# Designing a minibinder against a bacterial S1 motif domain-containing protein

The binder covers a surface of strands and loops on a bacterial S1 motif domain-containing protein, where aromatic and aliphatic side chains lie among acidic and polar ones. All structures and binding effects described here are model predictions, not experimental findings.

Target sequence: MTYIFVDFEGYKYWIEVNDEGTALRQVTIDENNITSISCLEPCLADQYVDTENDCEIISKDEFEKVWENAVLPYRKIWNTEKLKYKKGQNISGIIKYFYPQGAVLDLNNGYGCMNIENCREKPLYPGYSVSGIISGYDEKNMWILIENCELEQS

Starting binder, 67 residues: MTEEEIKEKIRELEELFRLLREGKAEKISLKEKLRLQREYREALREAKEKGIPEVIINGEKYKDYKQ

Co-folded model of the target and the binder:
């Protein structure tokens, strides 16, 4: 795991990158000090991140401090709302955007990340309704984890 | 931007990100990805402010699936 910082065009970026060059978490602060968090809106560098050029290598502790400060306003809500989502339940959501981890879903009262490997041969787009089975929780991203993707017809 | 310009911008960026993620487009630099993501977030925020839901933005592709 490599952690990088980029200061570019008045924006600041903190990015967690795995050994394959895939970004897993990102915090972005714009020129007006407005924060975007990769678990809540589309701001993740995705795959093929070059960690050797045009960035600063930072410590894990430095990244985690920035991440925890950014997600702090949402932790209380996450801890309450996740209790409403039980492993093994069927759930539906609206696709918001796509990450290497899966499709990020709006679940009305929270966000999910759905494994879409079984749906890879079908075109999926933001706005589509999908369903699946709750398999767990991603505490770092505050995501309900969902498997067995099925595209819903309404 | 007009509603149609917002929709087209969002569709173009979503398709580019999909192609990049699938390895079907030429790789771009980290800084260029970060700039394109900023444009995408700004377009999505403008669409939300104007009340343009994602199902309308992707409606042609969505209709083809629901067929």
């Amino acid at each position: 795991m490599t952690y990088i910082f980029v200061d570019f065009e008045g924006y600041k970026y903190w990015i967690e990158v795995n050994d394959e060059g895939t970004a897993l978490r990102q915090v972005t602060i714009d020129e007006n000090n407005i924060t975007s968090i990769s678990c809540l809106e589309p701001c993740l560098a995705d795959q093929y991140v070059d960690t050797e050029n045009d960035c600063e290598i930072i410590s894990k502790d430095e990244f985690e401090k920035v991440w925890e400060n950014a997600v702090l306003p949402y932790r209380k809500i996450w801890n309450t709302e996740k209790l409403k989502y039980k492993k093994g339940q069927n759930i539906s959501g609206i696709i918001k955007y796509f990450y290497p981890q899966g499709a990020v879903l709006d679940l009305n009262n929270g966000y999910g990340c759905m494994n879409i490997e079984n749906c890879r041969e079908k075109p999926l787009y933001p706005g589509y309704s999908v369903s699946g089975i709750i398999s767990g929780y991603d505490e770092k991203n505050m995501w309900i984890l969902i498997e067995n993707c099925e595209l819903e017809q309404s | 931007m007009t509603e149609e310009e917002i929709k087209e911008k969002i569709r173009e960026l979503e398709e580019l990100f999909r192609l990049l993620r699938e390895g079907k487009a030429e790789k771009i630099s980290l800084k260029e990805k970060l700039r394109l993501q900023r444009e995408y977030r700004e377009a999505l925020r403008e669409a939300k402010e104007k009340g343009i839901p994602e199902v309308i933005i992707n409606g042609e592709k969505y209709k083809d699936y629901k067929q």

The binder has three helices. Helix 2 runs across the target's strand residues Val6, Phe8, Tyr11 and Tyr13 and its loop from Glu41 to Val49. Helix 1 reaches the target's Phe98 and Pro126, while helix 3 lies near its Lys96, Tyr125, Tyr128 and Leu151. Each trial makes one replacement in the parent, meaning the best design so far.

## Trial 1: p.Gln37Pro

Problem: What does p.Gln37Pro do in the middle of the binder's helix 2?

Solution: It is disfavored by the calculation. Proline still touches the target's Cys43 and Leu44, but cannot make glutamine's hydrogen bond to the Leu44 backbone. That missing bond and proline's tendency to disrupt helices probably outweigh new contacts between helix 1 and the target's Tyr125. The starting design remains the parent.

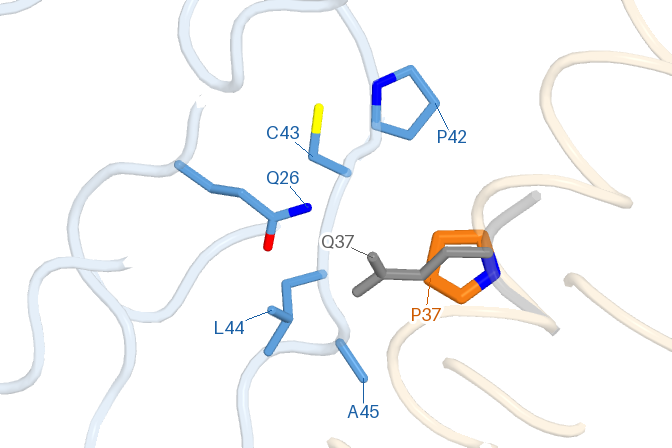
The p.Gln37Pro site near target Cys43 and Leu44, with the old side chain in gray, the new in orange and target residues in blue. Throughout, dashed lines are the polar contacts of just the one model drawn; the text follows the consensus of the predictions, so the two can differ.

## Trial 2: p.Tyr62Phe

Problem: How does p.Tyr62Phe, which removes a hydroxyl from helix 3, fare?

Solution: The prediction is essentially unchanged. The ring still rests against the target's Tyr128, although the binder's backbone hydrogen bond to that residue disappears. Neither the bond nor the hydroxyl seems essential, and the parent stays.

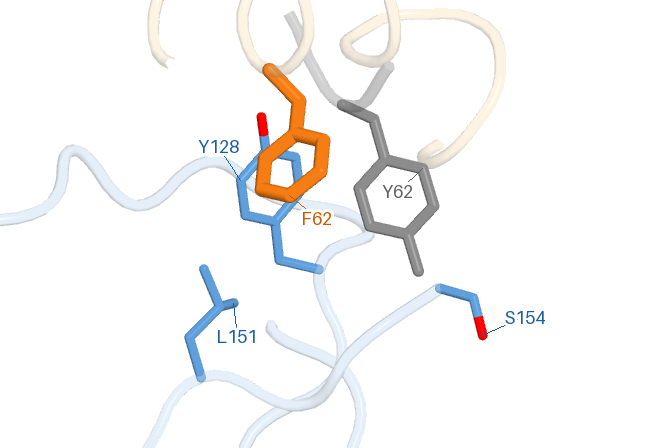
The p.Tyr62Phe site with target Tyr128 and Leu151.

## Trial 3: p.Lys61Tyr

Problem: What follows when p.Lys61Tyr trades a charge for a ring in helix 3?

Solution: The design comes out level in the prediction and is not kept. Like lysine, tyrosine lies against the target's Tyr125 and bonds through its backbone to Tyr128. A backbone bond needs no particular side chain, which may explain the tolerance.

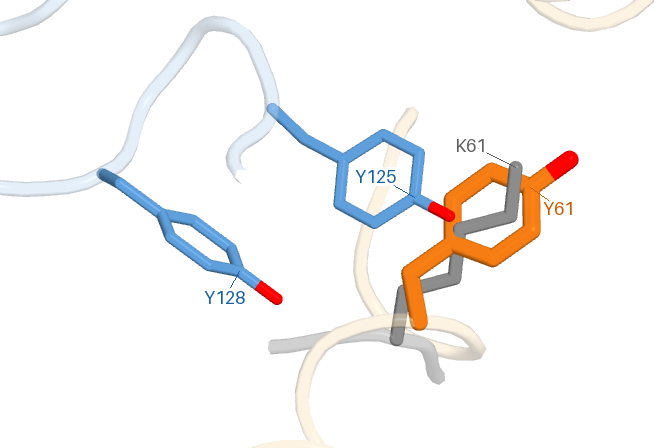
The p.Lys61Tyr site with target Tyr125 and Tyr128.

## Trial 4: p.Lys33Gln

Problem: How does the calculation treat p.Lys33Gln, early in helix 2?

Solution: The replacement is a predicted gain. Lysine donates hydrogen bonds to the backbone of the target's Ala45 and Gln47. Glutamine instead nestles against both residues and bonds to the backbone of Asp46 and Gln47. The binder's Leu20, Glu26 and Ile28 also engage Gln47.

An amide can both donate and accept hydrogen bonds, which plausibly suits this exposed backbone and lets neighboring binder residues settle around it. This design becomes the parent.

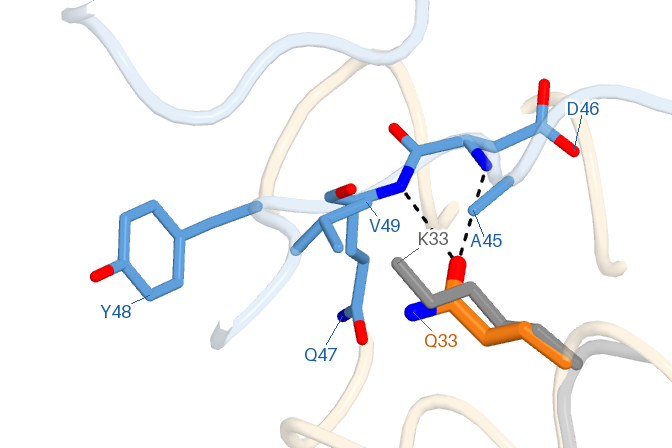
The p.Lys33Gln site with target Ala45, Asp46 and Gln47.

## Trial 5: p.Tyr40Asp

Problem: What happens when p.Tyr40Asp puts a short acid in helix 2?

Solution: It comes out far behind in the prediction. Tyrosine covers the target's Pro42, a common pairing of aromatic and proline rings, whereas aspartate holds no lasting contact and the binder moves on the target. Losing that cover is a likely cause, perhaps aggravated by negative charge near an acidic target loop. The parent keeps Tyr40.

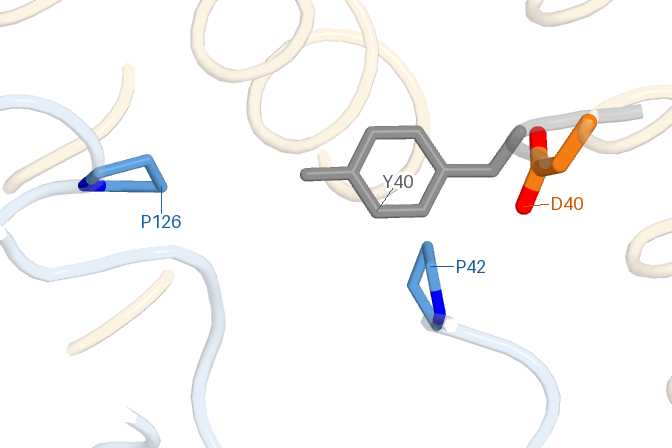
The p.Tyr40Asp site with target Pro42 and Pro126.

## Trial 6: p.Ile28Thr

Problem: What is the effect of p.Ile28Thr in the binder loop before helix 2?

Solution: The calculation shows no clear preference. Isoleucine's backbone bonds to the target's Gln47, which threonine only grazes. The binder's Arg21 also loses its salt bridge to the target's Asp46, while the binder's Arg18 and Gln33 gain hydrogen bonds. These changes may offset one another, and the parent stands.

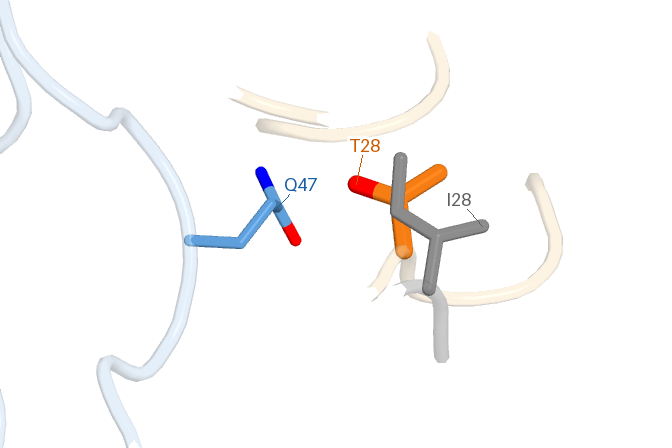
The p.Ile28Thr site with target Gln47.

## Trial 7: p.Tyr65Leu

Problem: How does the binder respond to p.Tyr65Leu near the end of helix 3?

Solution: Predicted binding holds steady. Leucine meets the target's Tyr128 and Leu151 just as tyrosine does, suggesting that this patch accepts nonpolar bulk without needing a ring. The replacement is not carried forward.

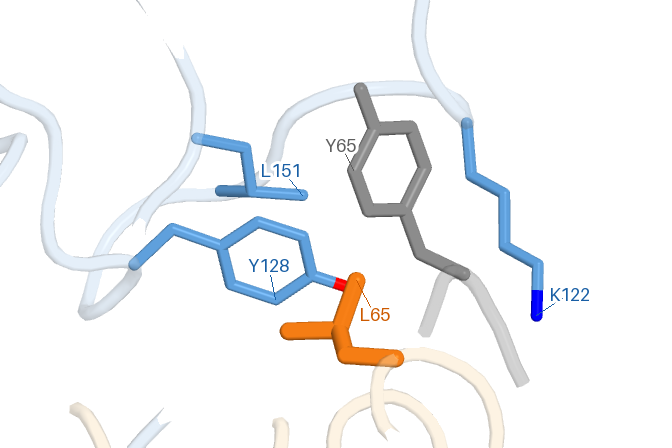
The p.Tyr65Leu site with target Tyr128 and Leu151, the old binder overlaid on the new pose.

## Trial 8: p.Glu54Asp

Problem: What comes of shortening an acid in helix 3 with p.Glu54Asp?

Solution: There is no appreciable predicted change. Glutamate forms a salt bridge with the target's Lys96, while aspartate, one carbon shorter, has no stable partner. The bridge may contribute little, as is common for charge pairs that compete with water. The parent is retained.

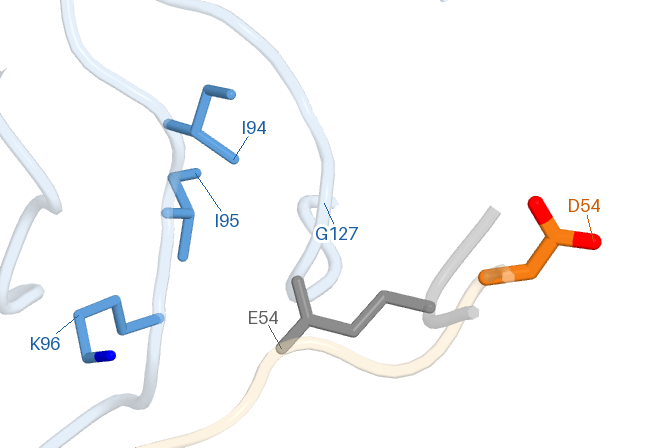
The p.Glu54Asp site with target Lys96 and Gly127.

## Trial 9: p.Arg21Val

Problem: Where does p.Arg21Val, in helix 1, leave the design?

Solution: The result is a large predicted loss. Arginine lies against the target's Phe98 and forms a salt bridge with Asp46. Valine touches Phe98 and Ile116 but gives up Asp46. The binder changes position, and its Glu26 and Ile28 lose their backbone bonds to the target's Gln47. Nonpolar contact alone apparently cannot substitute for arginine, which stays in the parent.

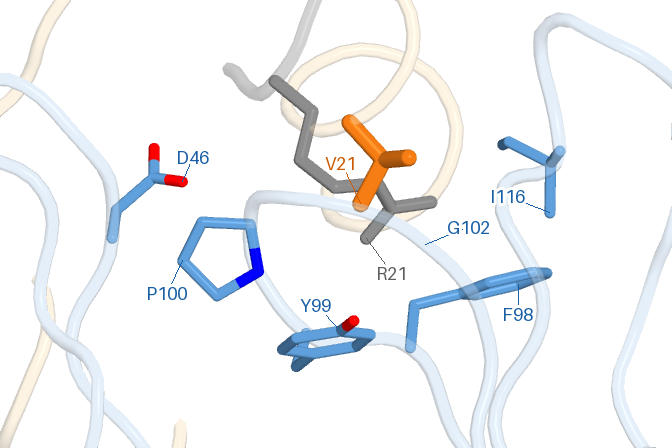
The p.Arg21Val site with target Asp46, Phe98 and Ile116.

## Trial 10: p.Tyr65Ile

Problem: How does the beta-branched side chain of p.Tyr65Ile fare in helix 3?

Solution: It is neither favored nor disfavored by the calculation. Isoleucine preserves tyrosine's contacts with the target's Tyr128 and Leu151. Together with the leucine result, this suggests the patch accepts several hydrophobic shapes. Tyr65 stays in the binder.

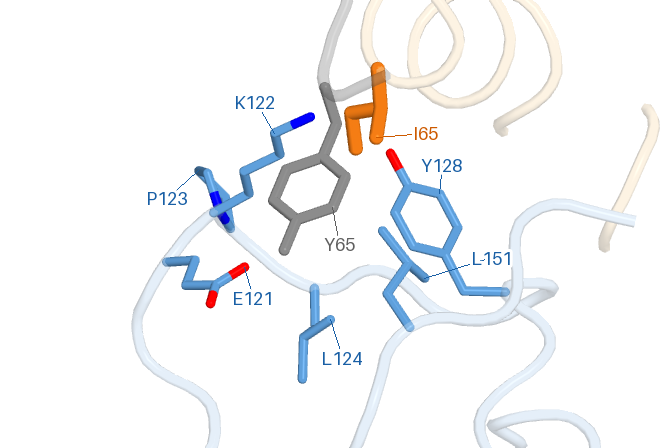
The p.Tyr65Ile site with target Tyr128 and Leu151.

## Trial 11: p.Arg21Lys

Problem: What does p.Arg21Lys, which preserves the positive charge, do in helix 1?

Solution: The calculation strongly disfavors it. Lysine still touches the target's Asp46, but loses both the salt bridge and the Phe98 contact, and the binder again sits differently.

Arginine's long side chain and flat guanidinium group can engage an acid and an aromatic ring at once, which neither lysine nor valine manages here. That combination probably matters more than the bridge alone, whose loss is tolerated in trial 6. The parent is unchanged.

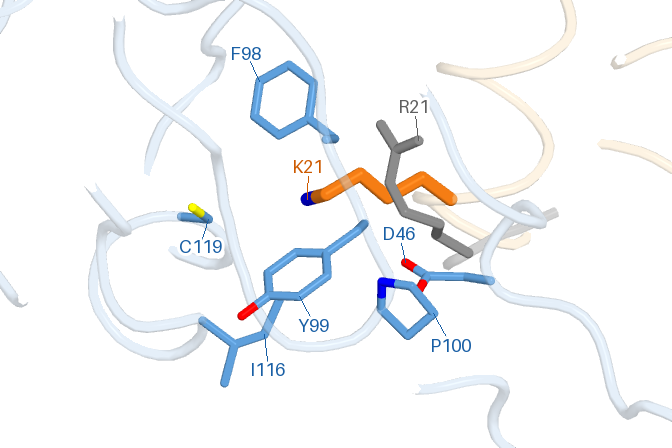
The p.Arg21Lys site with target Asp46 and Phe98.

## Trial 12: p.Leu44Met

Problem: What is the outcome of p.Leu44Met, a swap of hydrophobic residues in helix 2?

Solution: This design comes out behind in the prediction. The binder's leucine sits against the target's Pro42, but methionine does not hold that contact, and the binder's Gln33 loses its bond to the target's Asp46 backbone. A compact, branched side chain may fit the proline better than a flexible one. The replacement is dropped.

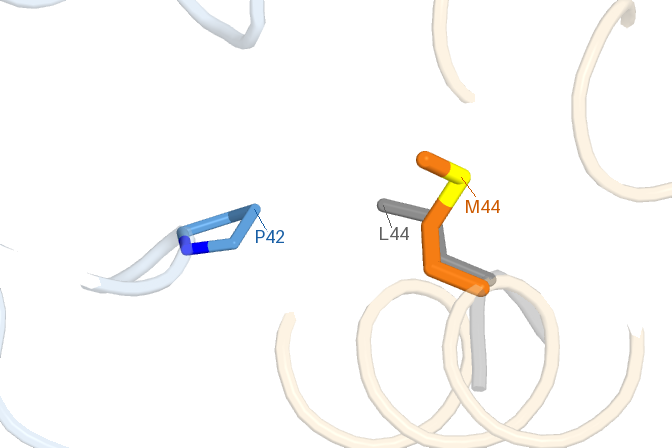
The p.Leu44Met site with target Pro42.

## Trial 13: p.Gln37Arg

Problem: What happens when p.Gln37Arg brings a long, basic side chain to helix 2?

Solution: It is favored by the calculation. Arginine keeps glutamine's contacts with the target's Cys43 and Leu44, including the backbone hydrogen bond that proline loses. It turns a hydrogen bond with Asp46 into a salt bridge, touches Pro42 and bonds to the Phe98 backbone. The binder's Arg21 also gains contact with the target's Tyr99 and Pro100.

The likely advantage is a side chain that complements Asp46 in charge and spans separate segments of the target. This design, carrying Gln33 and Arg37, becomes the parent.

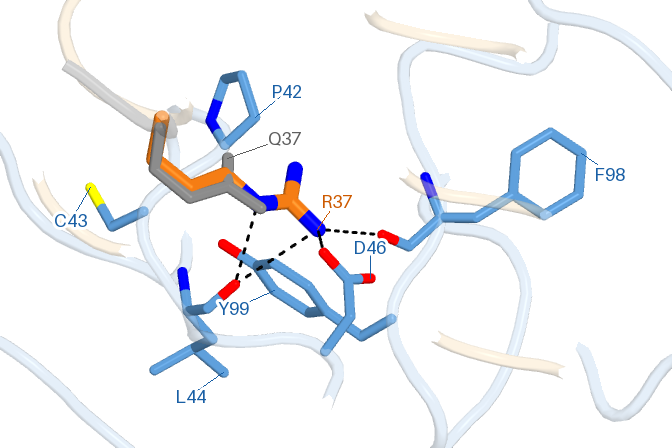
The p.Gln37Arg site with target Pro42, Cys43, Leu44, Asp46 and Phe98.

## Trial 14: p.Gly59Tyr

Problem: What does the added bulk of p.Gly59Tyr do in helix 3?

Solution: The prediction hardly moves. Neither glycine nor tyrosine makes lasting contact with the target, so the ring seems to have nothing to engage. The parent keeps its glycine.

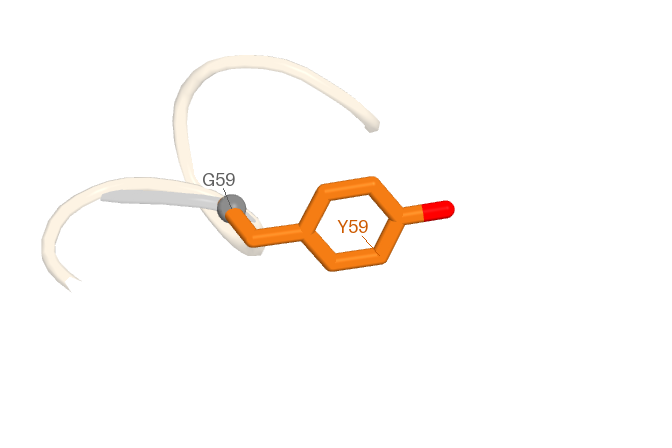
The p.Gly59Tyr site, with no target residue near enough to draw.

## Trial 15: p.Asn58Glu

Problem: How does p.Asn58Glu, which adds an acid to helix 3, compare with the parent?

Solution: The two come out about even in the prediction, so the parent stays. Asparagine touches the target's Tyr125 and donates a hydrogen bond to the Pro126 backbone. A charged glutamate side chain cannot donate that bond, and both contacts vanish. The contacts do not explain why this costs so little.

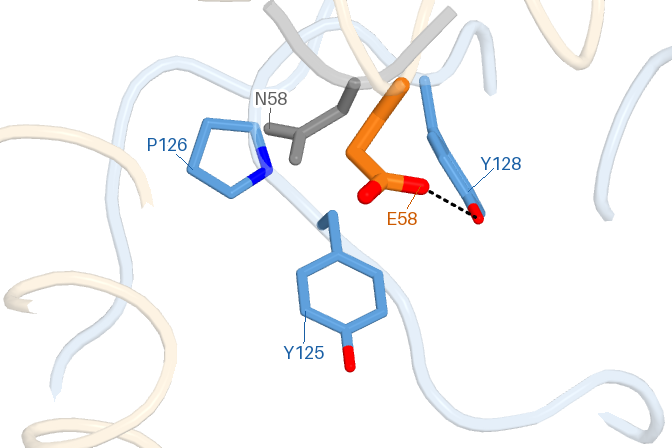
The p.Asn58Glu site with target Tyr125 and Pro126.

## Trial 16: p.Arg38Lys

Problem: What follows from exchanging basic residues in helix 2 with p.Arg38Lys?

Solution: The calculation finds neither gain nor loss. Both side chains lie against the target's Tyr11, and either long, positively charged residue can plausibly suit an aromatic face. The replacement is not adopted.

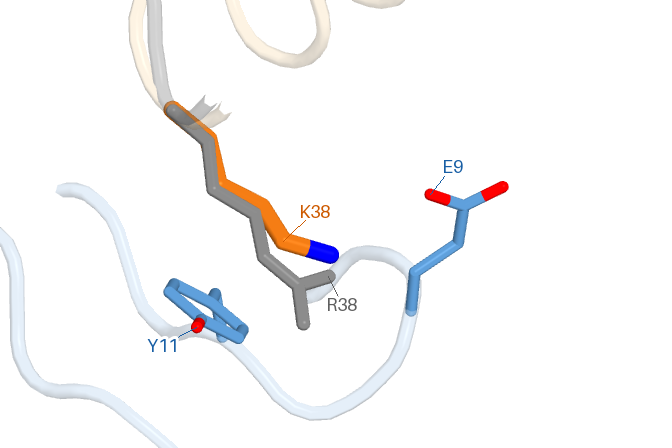
The p.Arg38Lys site with target Glu9 and Tyr11.

## Trial 17: p.Gln33Tyr

Problem: How does the design fare with an aromatic ring from p.Gln33Tyr in helix 2?

Solution: It suffers a large predicted loss. Tyrosine still touches the target's Ala45 and makes hydrogen bonds to Leu44 and Asp46, but abandons Gln47, which both lysine and glutamine engage. The binder's Phe17 also loses the target's Asp46, and its Arg21 loses Tyr99 and Pro100. The rigid ring may be too bulky here, disturbing helix 1 as well. Gln33 remains in the parent.

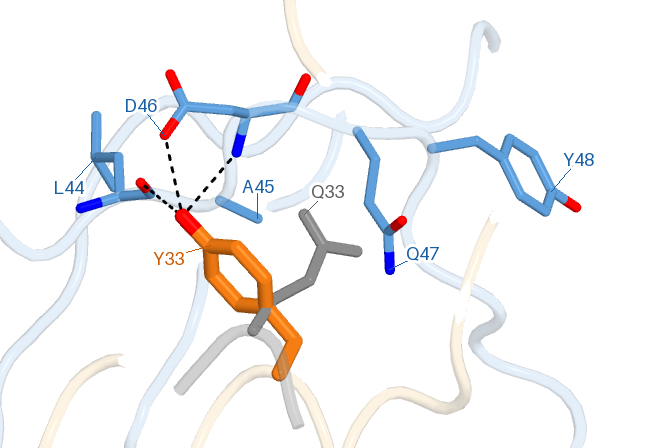
The p.Gln33Tyr site with target Leu44, Ala45, Asp46 and Gln47.

## Trial 18: p.Glu49Ala

Problem: What does p.Glu49Ala change, late in helix 2?

Solution: Predicted binding is much the same. Neither residue is in regular contact with the target, and both suit a helix, so little effect is expected. The parent carries on.

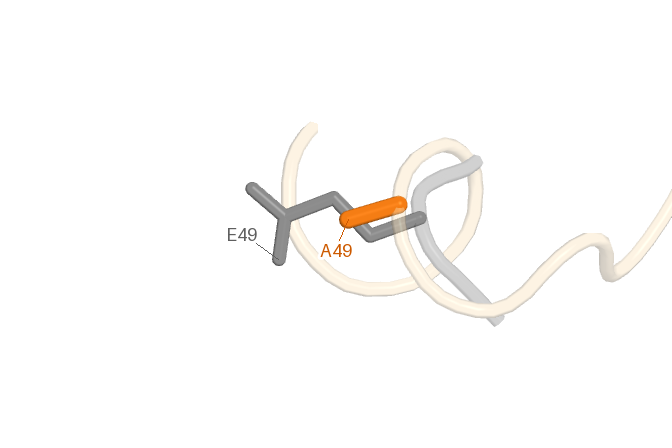
The p.Glu49Ala site, where no target residue is close enough to show.

## Trial 19: p.Arg35Lys

Problem: How is p.Arg35Lys received in helix 2?

Solution: It is effectively a tie in the prediction. Arginine rests on the target's Phe8 and forms a salt bridge with Glu9, whereas lysine only brushes them. These interactions appear dispensable, though the parent is kept.

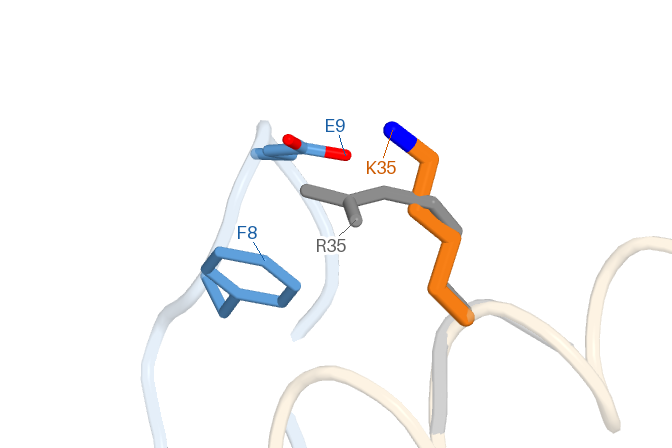
The p.Arg35Lys site with target Phe8 and Glu9.

## The best design

The best design comes from trial 13 and combines p.Lys33Gln with p.Gln37Arg. It comes out far ahead of the starting binder in the prediction, and its interface is modelled with confidence.

Final sequence: MTEEEIKEKIRELEELFRLLREGKAEKISLKEQLRLRREYREALREAKEKGIPEVIINGEKYKDYKQ

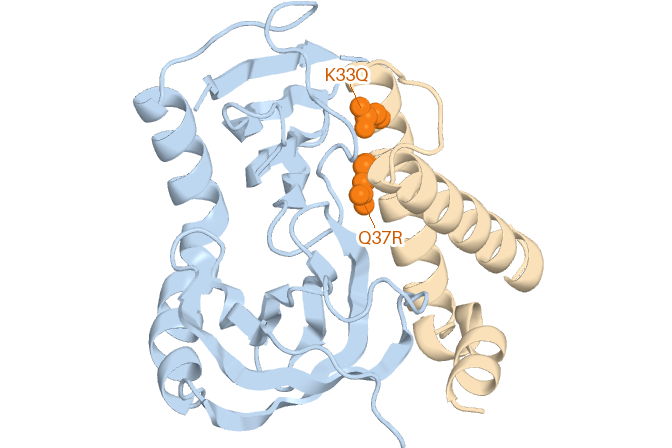
The whole final complex, with the target in pale blue, the binder in pale orange and the replaced side chains, Gln33 and Arg37, as orange spheres.

## What this target wants from a binder

The predictions favor a close fit to the target's loop from Pro42 to Gln47 and to nearby Phe98. At binder position 33 they favor glutamine, whose amide bonds to the loop's backbone. At positions 21 and 37 they favor arginine, long enough to pair with the target's Asp46 while also reaching Phe98. Over the target's Pro42, they favor the binder's aromatic Tyr40 and branched Leu44.

The calculation is more permissive in helix 3, where position 65 accepts several hydrophobic side chains and the replacements at 54, 58, 59, 61 and 62 make little difference. Lysine serves about as well as arginine at binder positions 35 and 38. The binder's Leu30 and Leu34 cover nonpolar strand and loop residues of the target, but their importance is untested.

The predictions argue against valine or lysine at binder position 21, a bulky ring at 33, proline at 37, a short acid at 40 and methionine at 44. Around the target's Pro42 to Gln47 loop, they favor matching each side chain's reach and shape, since preserving charge or hydrophobicity alone is not enough.